An isoleucine lying on the open face of a β-sheet, with a tyrosine and several arginines nearby, marked the binding site on the target, a WGR domain-containing protein from Haliscomenobacter. The binder was a 78-residue miniprotein with two helices and three strands. Every structure and binding outcome here came from computation, and nothing was measured.

Target sequence: MEYLILESCDAGKNRRRRYAIQISGTGATWSIRTRWGRIGASLKEQTEEVSDEKKLRSRVQSILRKRVRHRYHVCEKSRAFPEVPALGMLAEEKLEVGMQMRLF

Starting binder: QIDAEAVAARLKRVLDEVAGVPVDVFPFPSSERPGYHIVVLLSDRPGRPLRLKRYISDRASEEEVERLIREAVEAVRQ

Folding the sequences together gives this model.
């Protein structure tokens, strides 16, 4: 299981948003749980399943590309979640590497 | 076994009060051990932002949950 937590700096403190992605799988079947909303508020949530790693990569890339367009940045991630250079990382936080997939 | 979403919700209620602003708390299953990483994010108050990550076993006792909460409260107060 891997996770990534993003926040948007687009509207300053007035419209700061959170986006969390959790990926879990049992080999052939993967689950993508997403949670989003205003920082500190109750978050909306959606879970979807995908049937293979290629679909997983494509779906996650689509989700993340949208967050890049909306100026999200990485706040926290699990060790093995792949590096996502276009999203950046908040200063001085160490990134963990180990996931075999390339998302961008 | 603990209910990690309930622990996270309980922790959020406590931390919102201590911080005076809403705090984000996420429970994520650990890939390495039977249990969860509890991630606390506080970024919307004057003063210090906070990012805290703690592991808690899925078999954690109430004492261990209370210790997690006390440690998070202490971190928010700093």

In the starting model, binder Phe26, Phe28, Val39 and Leu41 gathered around that isoleucine, target Ile5. Around them, binder Glu5, Asp24 and Asp44 paired with target Arg33, Arg18 and Arg16, respectively, while binder Arg51 and Lys53 reached target Cys75 and Glu76. Each variant was built on the best design so far, called the reference, and compared with it. All replacements were in the binder.

The predicted effect of F26L/F28W/R51N on binding was strongly unfavorable, and the starting design remained the reference. On the binder's first strand, Phe26 had covered target Ile5, Arg18, Ala20, Arg35 and Leu43, and Phe28 had covered target Tyr3, Ile5 and Gln22. Shrinking one ring and enlarging the other may have spoiled the fit, though the variant had no reliable pose in which to check.

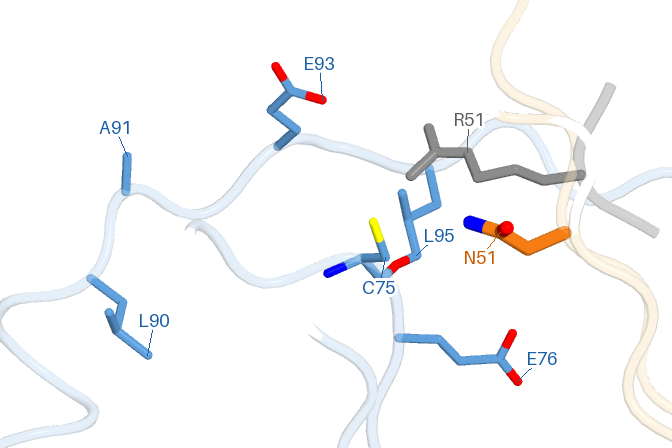
R51N near target Cys75 and Glu76, with the old side chain gray, the new one orange and target residues blue, as in all close-ups. Only one of the repeated predictions is pictured each time, with dashes for its possible hydrogen bonds; a bond that most other predictions lack is treated as absent in the text.

Swapped into the reference, D24E/F26W/L41Q severely impaired predicted binding and was dropped. Binder Asp24 had both paired with target Arg18 and hydrogen-bonded to the Gly40 backbone, a geometry that a longer acid might miss. Glutamine also put a polar group where second-strand Leu41 had rested on target Ile5 and Arg18. No convincing complex emerged.

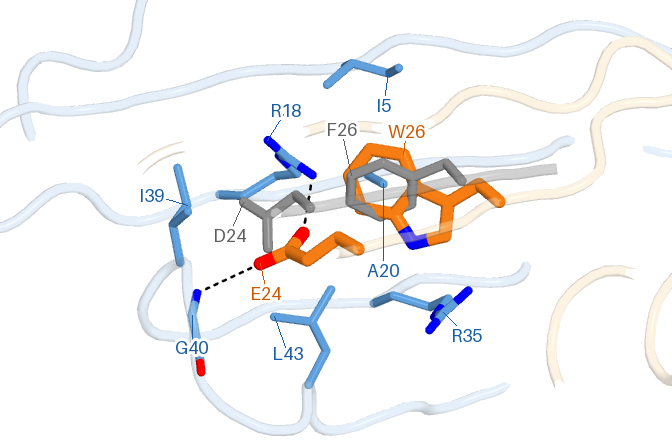
F26W and D24E among target Ile5, Arg18, Arg35 and Gly40.

Once F26I/F28W/R51V was in place, the binder was expected to bind far more loosely, and the variant was set aside without a trustworthy pose. Branched isoleucine lacks the flat face of binder Phe26. Valine cannot supply the side-chain hydrogen bond that third-strand Arg51 had made to the backbone of target Cys75.

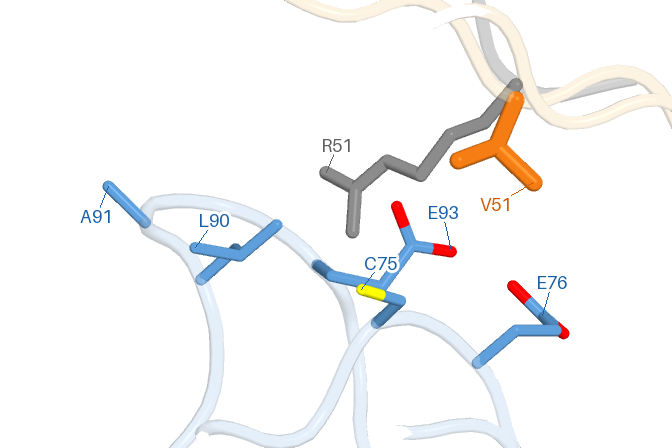
R51V, superposed on the reference pose, near target Cys75 and Glu76.

For F26Q/F28W/S43Q, the prediction was much looser binding, so the reference stood. Binder Ser43, in a loop, had only grazed target Glu7, Arg16, Arg18 and Ile39. The likelier cost lay in changing both rings over target Ile5, one to a polar amide, but the placement was too uncertain to confirm this.

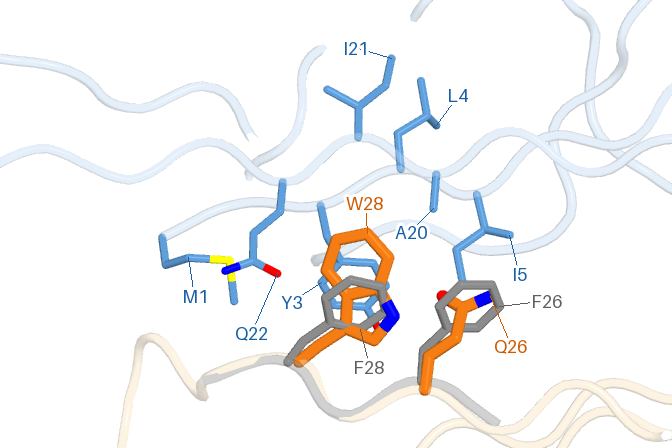
F28W and F26Q, superposed on the reference pose, by target Tyr3, Ile5 and Gln22.

With D24W/D44W/R51M/K53W, predicted binding weakened sharply, and nothing was kept. Binder Asp24, Asp44 and Lys53 had formed salt bridges with target Arg18, Arg16 and Glu76. Bulky neutral side chains could reproduce none of these, and no dependable pose was found.

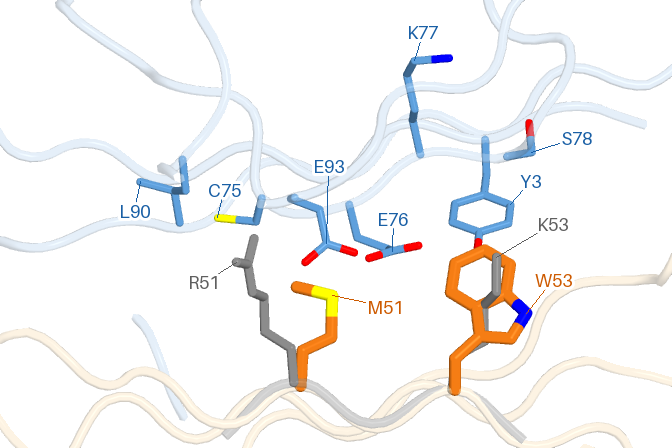
R51M and K53W, superposed on the reference pose, near target Tyr3, Cys75 and Glu76.

F26Q/S43L/R51I had an unfavorable computed effect and was not retained. The binder docked differently, with its Gln26 hydrogen-bonding to target Gln22 and Arg33. Binder Leu43 now lay against target Ile5, Arg18 and Leu43, with a backbone hydrogen bond to Arg18, and binder Ile51 met target Tyr3 and Glu76. A leucine had thus taken over part of the patch that Phe26 left, which suggested that this surface favored a nonpolar cover.

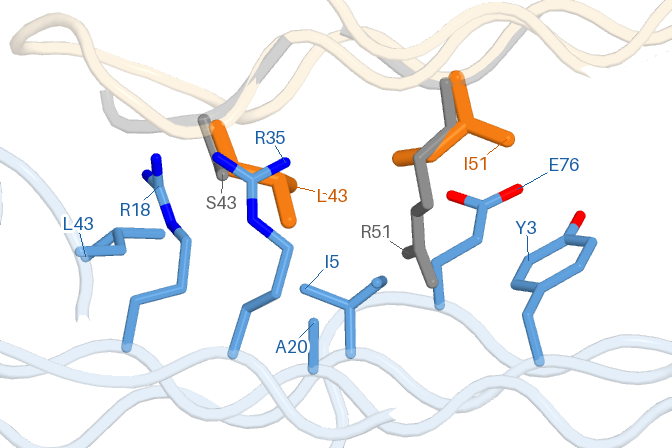
R51I and S43L by target Tyr3, Ile5, Arg18 and Glu76, with the old binder superposed on the new pose.

Introducing E5D/D24T/K53H greatly impaired modelled binding, and the variant was discarded with its pose unresolved. Aspartate shortened the reach of binder Glu5, which had extended from the first helix to target Arg33. Threonine and mostly neutral histidine were poor partners for target Arg18 and Glu76. Leaving the aromatic pair intact was evidently not enough.

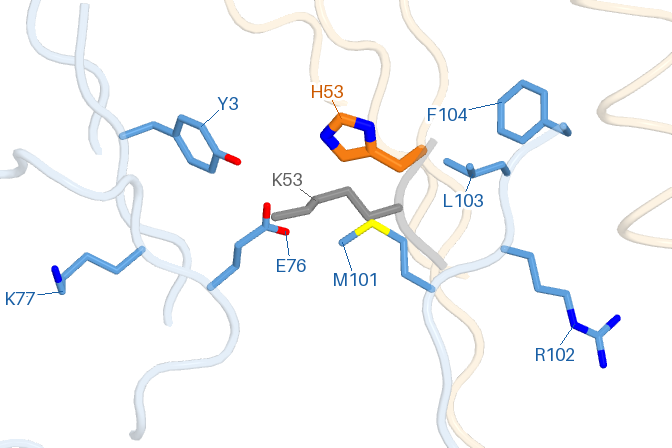
K53H near target Tyr3, Glu76 and Arg102.

After K12H/D24L/S43Y/R51N, the binder was predicted to hold the target far more loosely, and the reference stayed. Binder Lys12 and Asp24 had both hydrogen-bonded to the backbone of target Gly40. Histidine is shorter than lysine and leucine has no polar side chain, so the grip on that loop may have gone. No credible pose was available to test the idea.

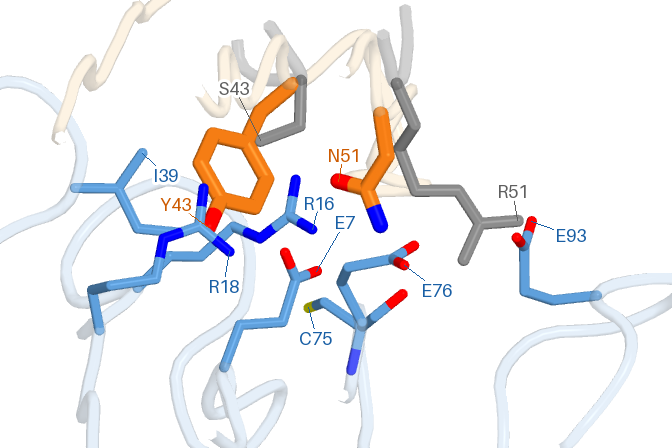
R51N and S43Y, superposed on the reference pose, near target Arg16, Arg18, Cys75 and Glu76.

In the case of F26E/F28L/V39P/L41M, much looser binding was computed, with no settled complex, and the variant was rejected. All the binder residues covering target Ile5 changed together. Glutamate brought charge to a nonpolar patch, and proline in place of Val39 removed a backbone NH, which could have disturbed the binder's own sheet.

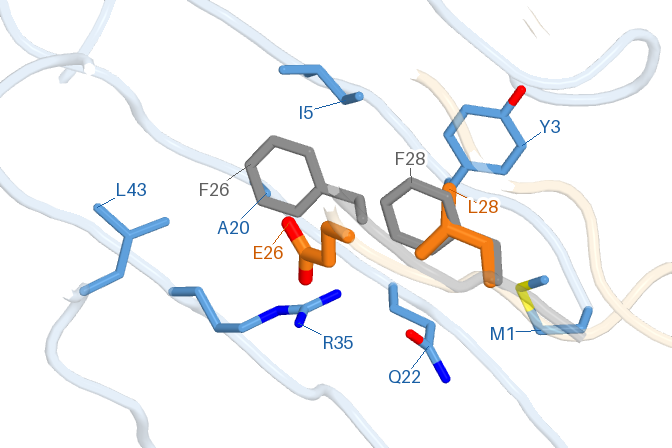
F26E and F28L, superposed on the reference pose, by target Tyr3, Ile5 and Arg35.

With K12R/P29N/K53M, expected binding fell steeply, so the reference was unchanged. Binder Pro29 had rested on target Met1, and asparagine offered less nonpolar surface and less rigidity. Methionine kept roughly the length of binder Lys53 without the charge that suited target Glu76. The model could not place this variant with confidence.

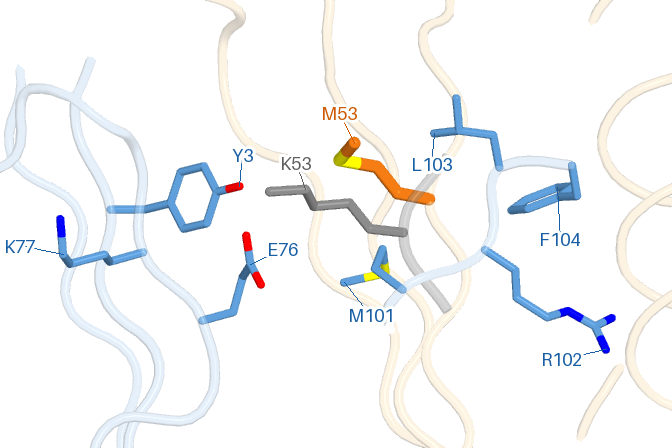
K53M near target Tyr3, Glu76 and Arg102.

The modelled effect of P22Y/P29E/L41S was strongly unfavorable, and it went no further. Binder Pro22 had sat against target Gly40, where tyrosine might crowd the loop, and serine was probably too small and polar to cover target Ile5 as Leu41 had. Without a reliable pose, neither explanation could be singled out.

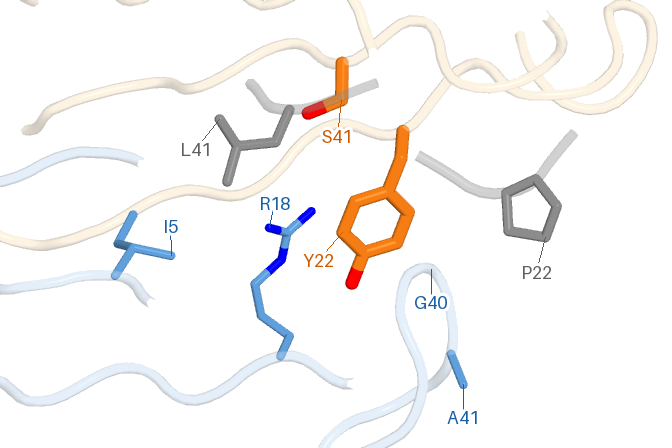
P22Y and L41S, superposed on the reference pose, by target Ile5, Arg18 and Gly40.

Placed in the reference, E5R/S43N/R51K/K53M badly impaired predicted binding and was abandoned. The charge reversal at binder position 5 would set an arginine opposite target Arg33, while target Glu76 again lost its lysine partner. Electrostatic mismatch was a plausible cause, although the docking remained uncertain.

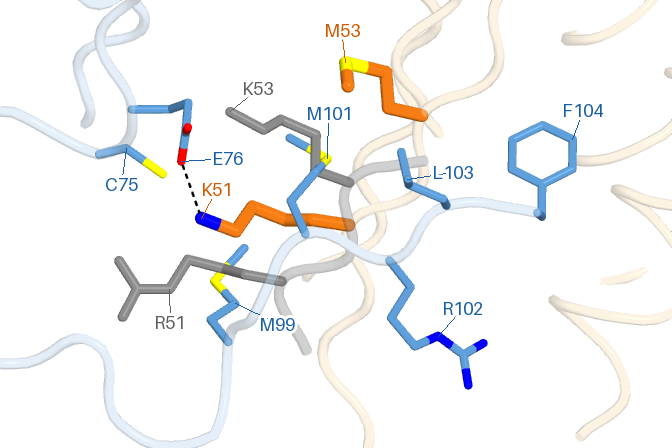
R51K and K53M near target Cys75, Glu76 and Arg102.

Once F28K/E32L/R51K was made, the binder was expected to bind much less tightly, and the variant was not kept. Lysine replaced the ring that had lain on target Tyr3 and Ile5, and leucine removed the salt bridge from binder loop residue Glu32 to target Arg79. Both shifted the binder toward positive charge against an arginine-rich target. No clear pose resulted.

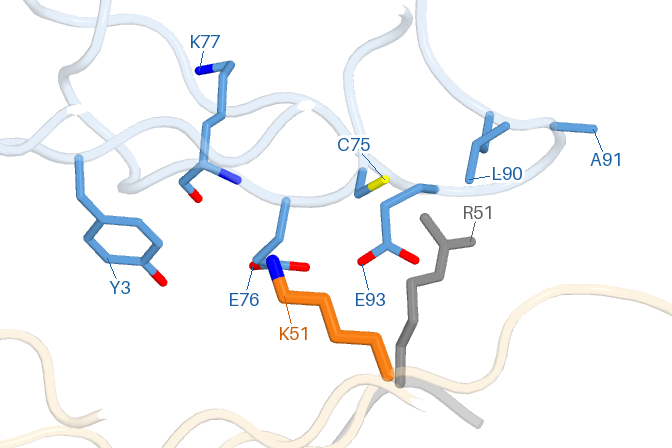
R51K, superposed on the reference pose, near target Tyr3, Cys75 and Glu76.

For F28G/L41F/R51Y, the calculation gave far looser binding and no dependable pose, leaving the reference as it was. Glycine removed the side chain of binder Phe28 altogether and is a poor strand former. A new ring at binder position 41, on the Arg18 side of target Ile5, was unlikely to fill a gap beside target Tyr3.

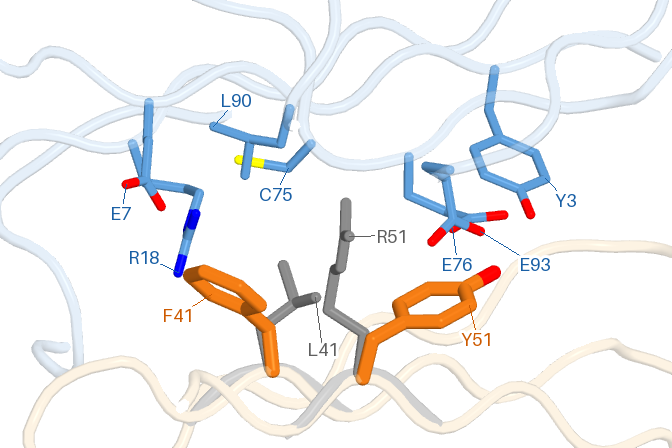
R51Y and L41F, superposed on the reference pose, near target Tyr3, Arg18 and Glu76.

With H37N/S43T/D44G, predicted binding improved, and this variant became the reference. Binder position 37 had no lasting target contact before or after, and Thr43 brushed target Glu7, Arg16, Arg18 and Ile39 just as serine had. Gly44 gave up the salt bridge to target Arg16, so that pairing was dispensable here. The contacts did not explain the gain. Glycine may have eased the loop's conformation, but no replacement was tested alone.

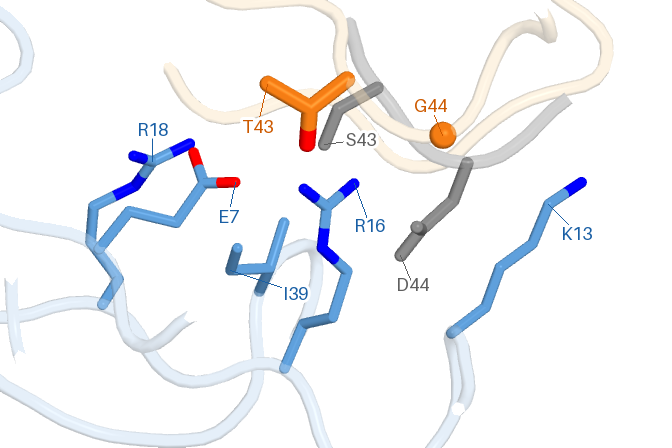
S43T and D44G near target Glu7, Arg16, Arg18 and Ile39.

F28M/S30E/E71F/Q78M had a strongly unfavorable predicted effect and was not carried forward. Binder Met28 still lay on target Tyr3 and Ile5 but lost the contact with Gln22, and binder Glu30 made no lasting contact. Binder Phe71, on the second helix, only skimmed target Leu103 and Phe104, while binder Met78 settled on target Arg102. These additions apparently did not offset the cost, possibly that of trading a rigid ring for a flexible chain.

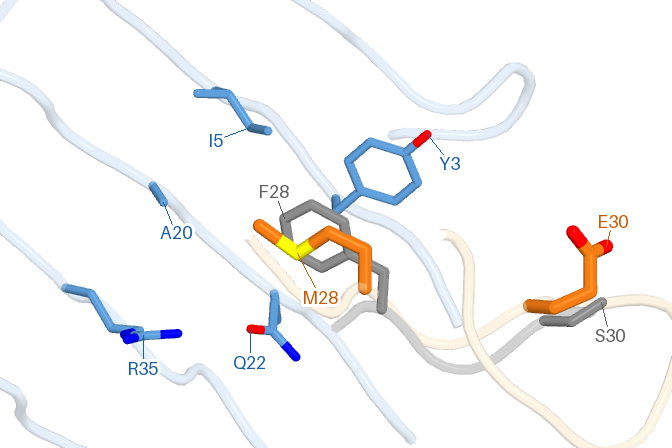
F28M and S30E by target Tyr3, Ile5 and Gln22.

Swapped into the reference, P29M/L41Q/R48Y/L52E greatly impaired computed binding and was dropped. Binder Arg48 and Leu52 had made only glancing contact with target Gly98 and Arg102, whereas Pro29 and Leu41 had sat firmly on target Met1 and on Ile5 and Arg18. Polarity at binder position 41 was again a suspect, but no reliable pose was obtained.

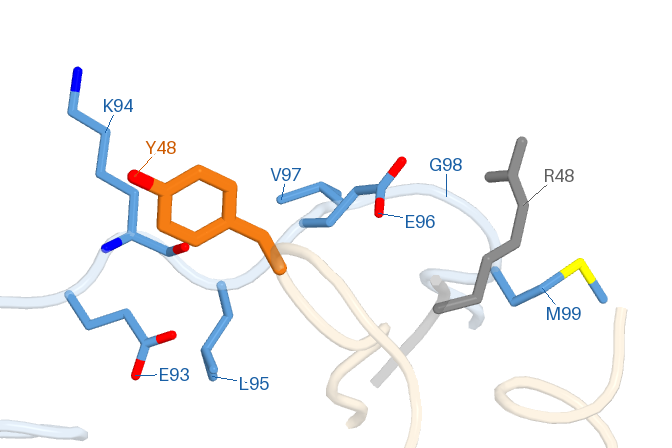
R48Y, superposed on the reference pose, beside target Glu93 through Met99.

Once L52M/K53Q/Q78M was introduced, the binder was predicted to bind far more loosely, and the reference was retained. Binder Gln53 hydrogen-bonded to target Tyr3 but could not form the salt bridge to Glu76. Binder Met52 grazed target Phe104 instead of Arg102, and Met78 found no lasting partner. The lost charge pair was the likeliest cause, consistent with the other replacements of Lys53.

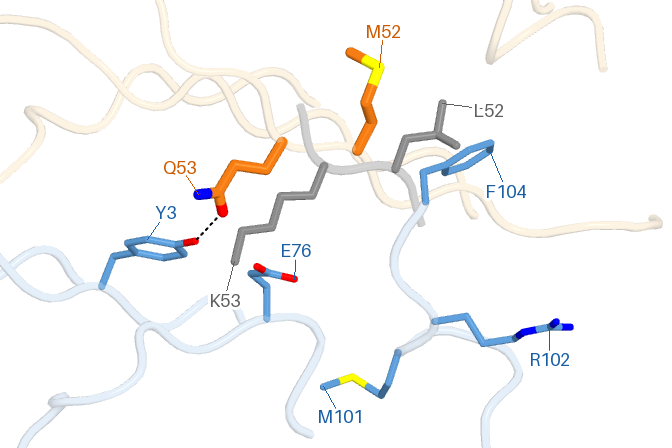
K53Q and L52M near target Tyr3, Glu76, Arg102 and Phe104.

For P22G/S30D/L42I/E74A, the prediction was tighter binding, and the variant became the reference. Binder Pro22 had by then been resting on target Ile39, whereas Gly22 only brushed target Gly40. Binder positions 30, 42 and 74 made no lasting target contact before or after. Binder Asp24 gained packing against target Arg18, perhaps because the preceding loop had relaxed, though the credit could not be assigned to any one replacement.

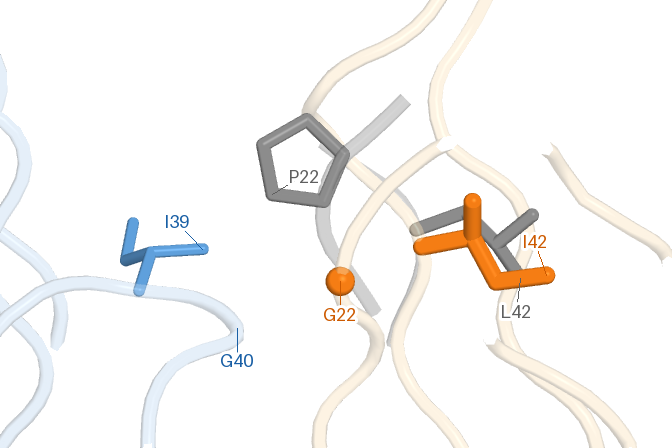
P22G and L42I shown with target Ile39 and Gly40.

That variant was the best overall, carrying P22G/S30D/H37N/L42I/S43T/D44G/E74A, and was predicted to bind far better than the starting design.

Final binder: QIDAEAVAARLKRVLDEVAGVGVDVFPFPDSERPGYNIVVLITGRPGRPLRLKRYISDRASEEEVERLIREAVAAVRQ

Its confidently modelled interface kept the cluster over target Ile5. Binder Thr43 hydrogen-bonded to target Arg16, and binder Glu5 paired with both Arg33 and Arg35. The target's C-terminal tail now ran along the binder's third strand, with backbone hydrogen bonds from binder Arg51 to target Gln100 and Arg102 and from binder Lys53 to Arg102. Target Phe104 nestled against binder Leu52, Arg54, Leu68 and Ala72. None of these tail-binding residues had been replaced, so any effect of the replacements there was presumably indirect.

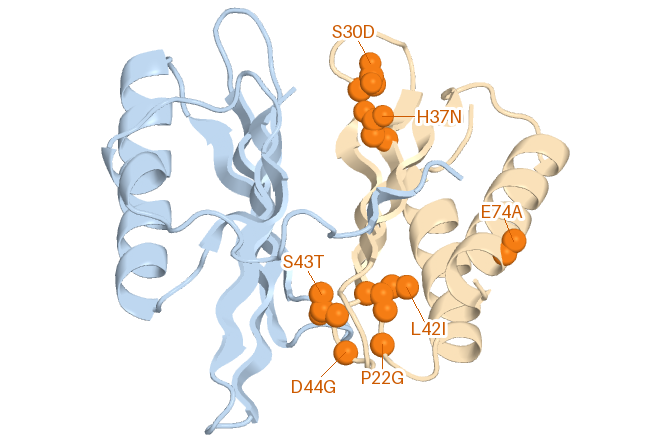
The final complex, target pale blue and binder pale orange, with side chains that differ from the start as orange spheres.

For this target, the predictions favored a nonpolar cover over Ile5 and its neighbors: phenylalanines at binder positions 26 and 28, supported by Val39 and Leu41. Around it they favored charges matched to the target, with binder Asp24 at Arg18, Glu5 at Arg33 and Arg35, and Arg51 and Lys53 at Glu76. Binder Lys12 and Asp24 held the target's Gly40 backbone, and a strand edge backed by nonpolar side chains received its tail. Resizing the rings, putting polar groups over target Ile5, and neutralizing or reversing those charges all accompanied weaker predicted binding, although replacements always came in groups and individual blame remained an inference. The predicted gains came with modest changes at the margins, including glycines at binder loop positions 22 and 44, that left the central side chains alone.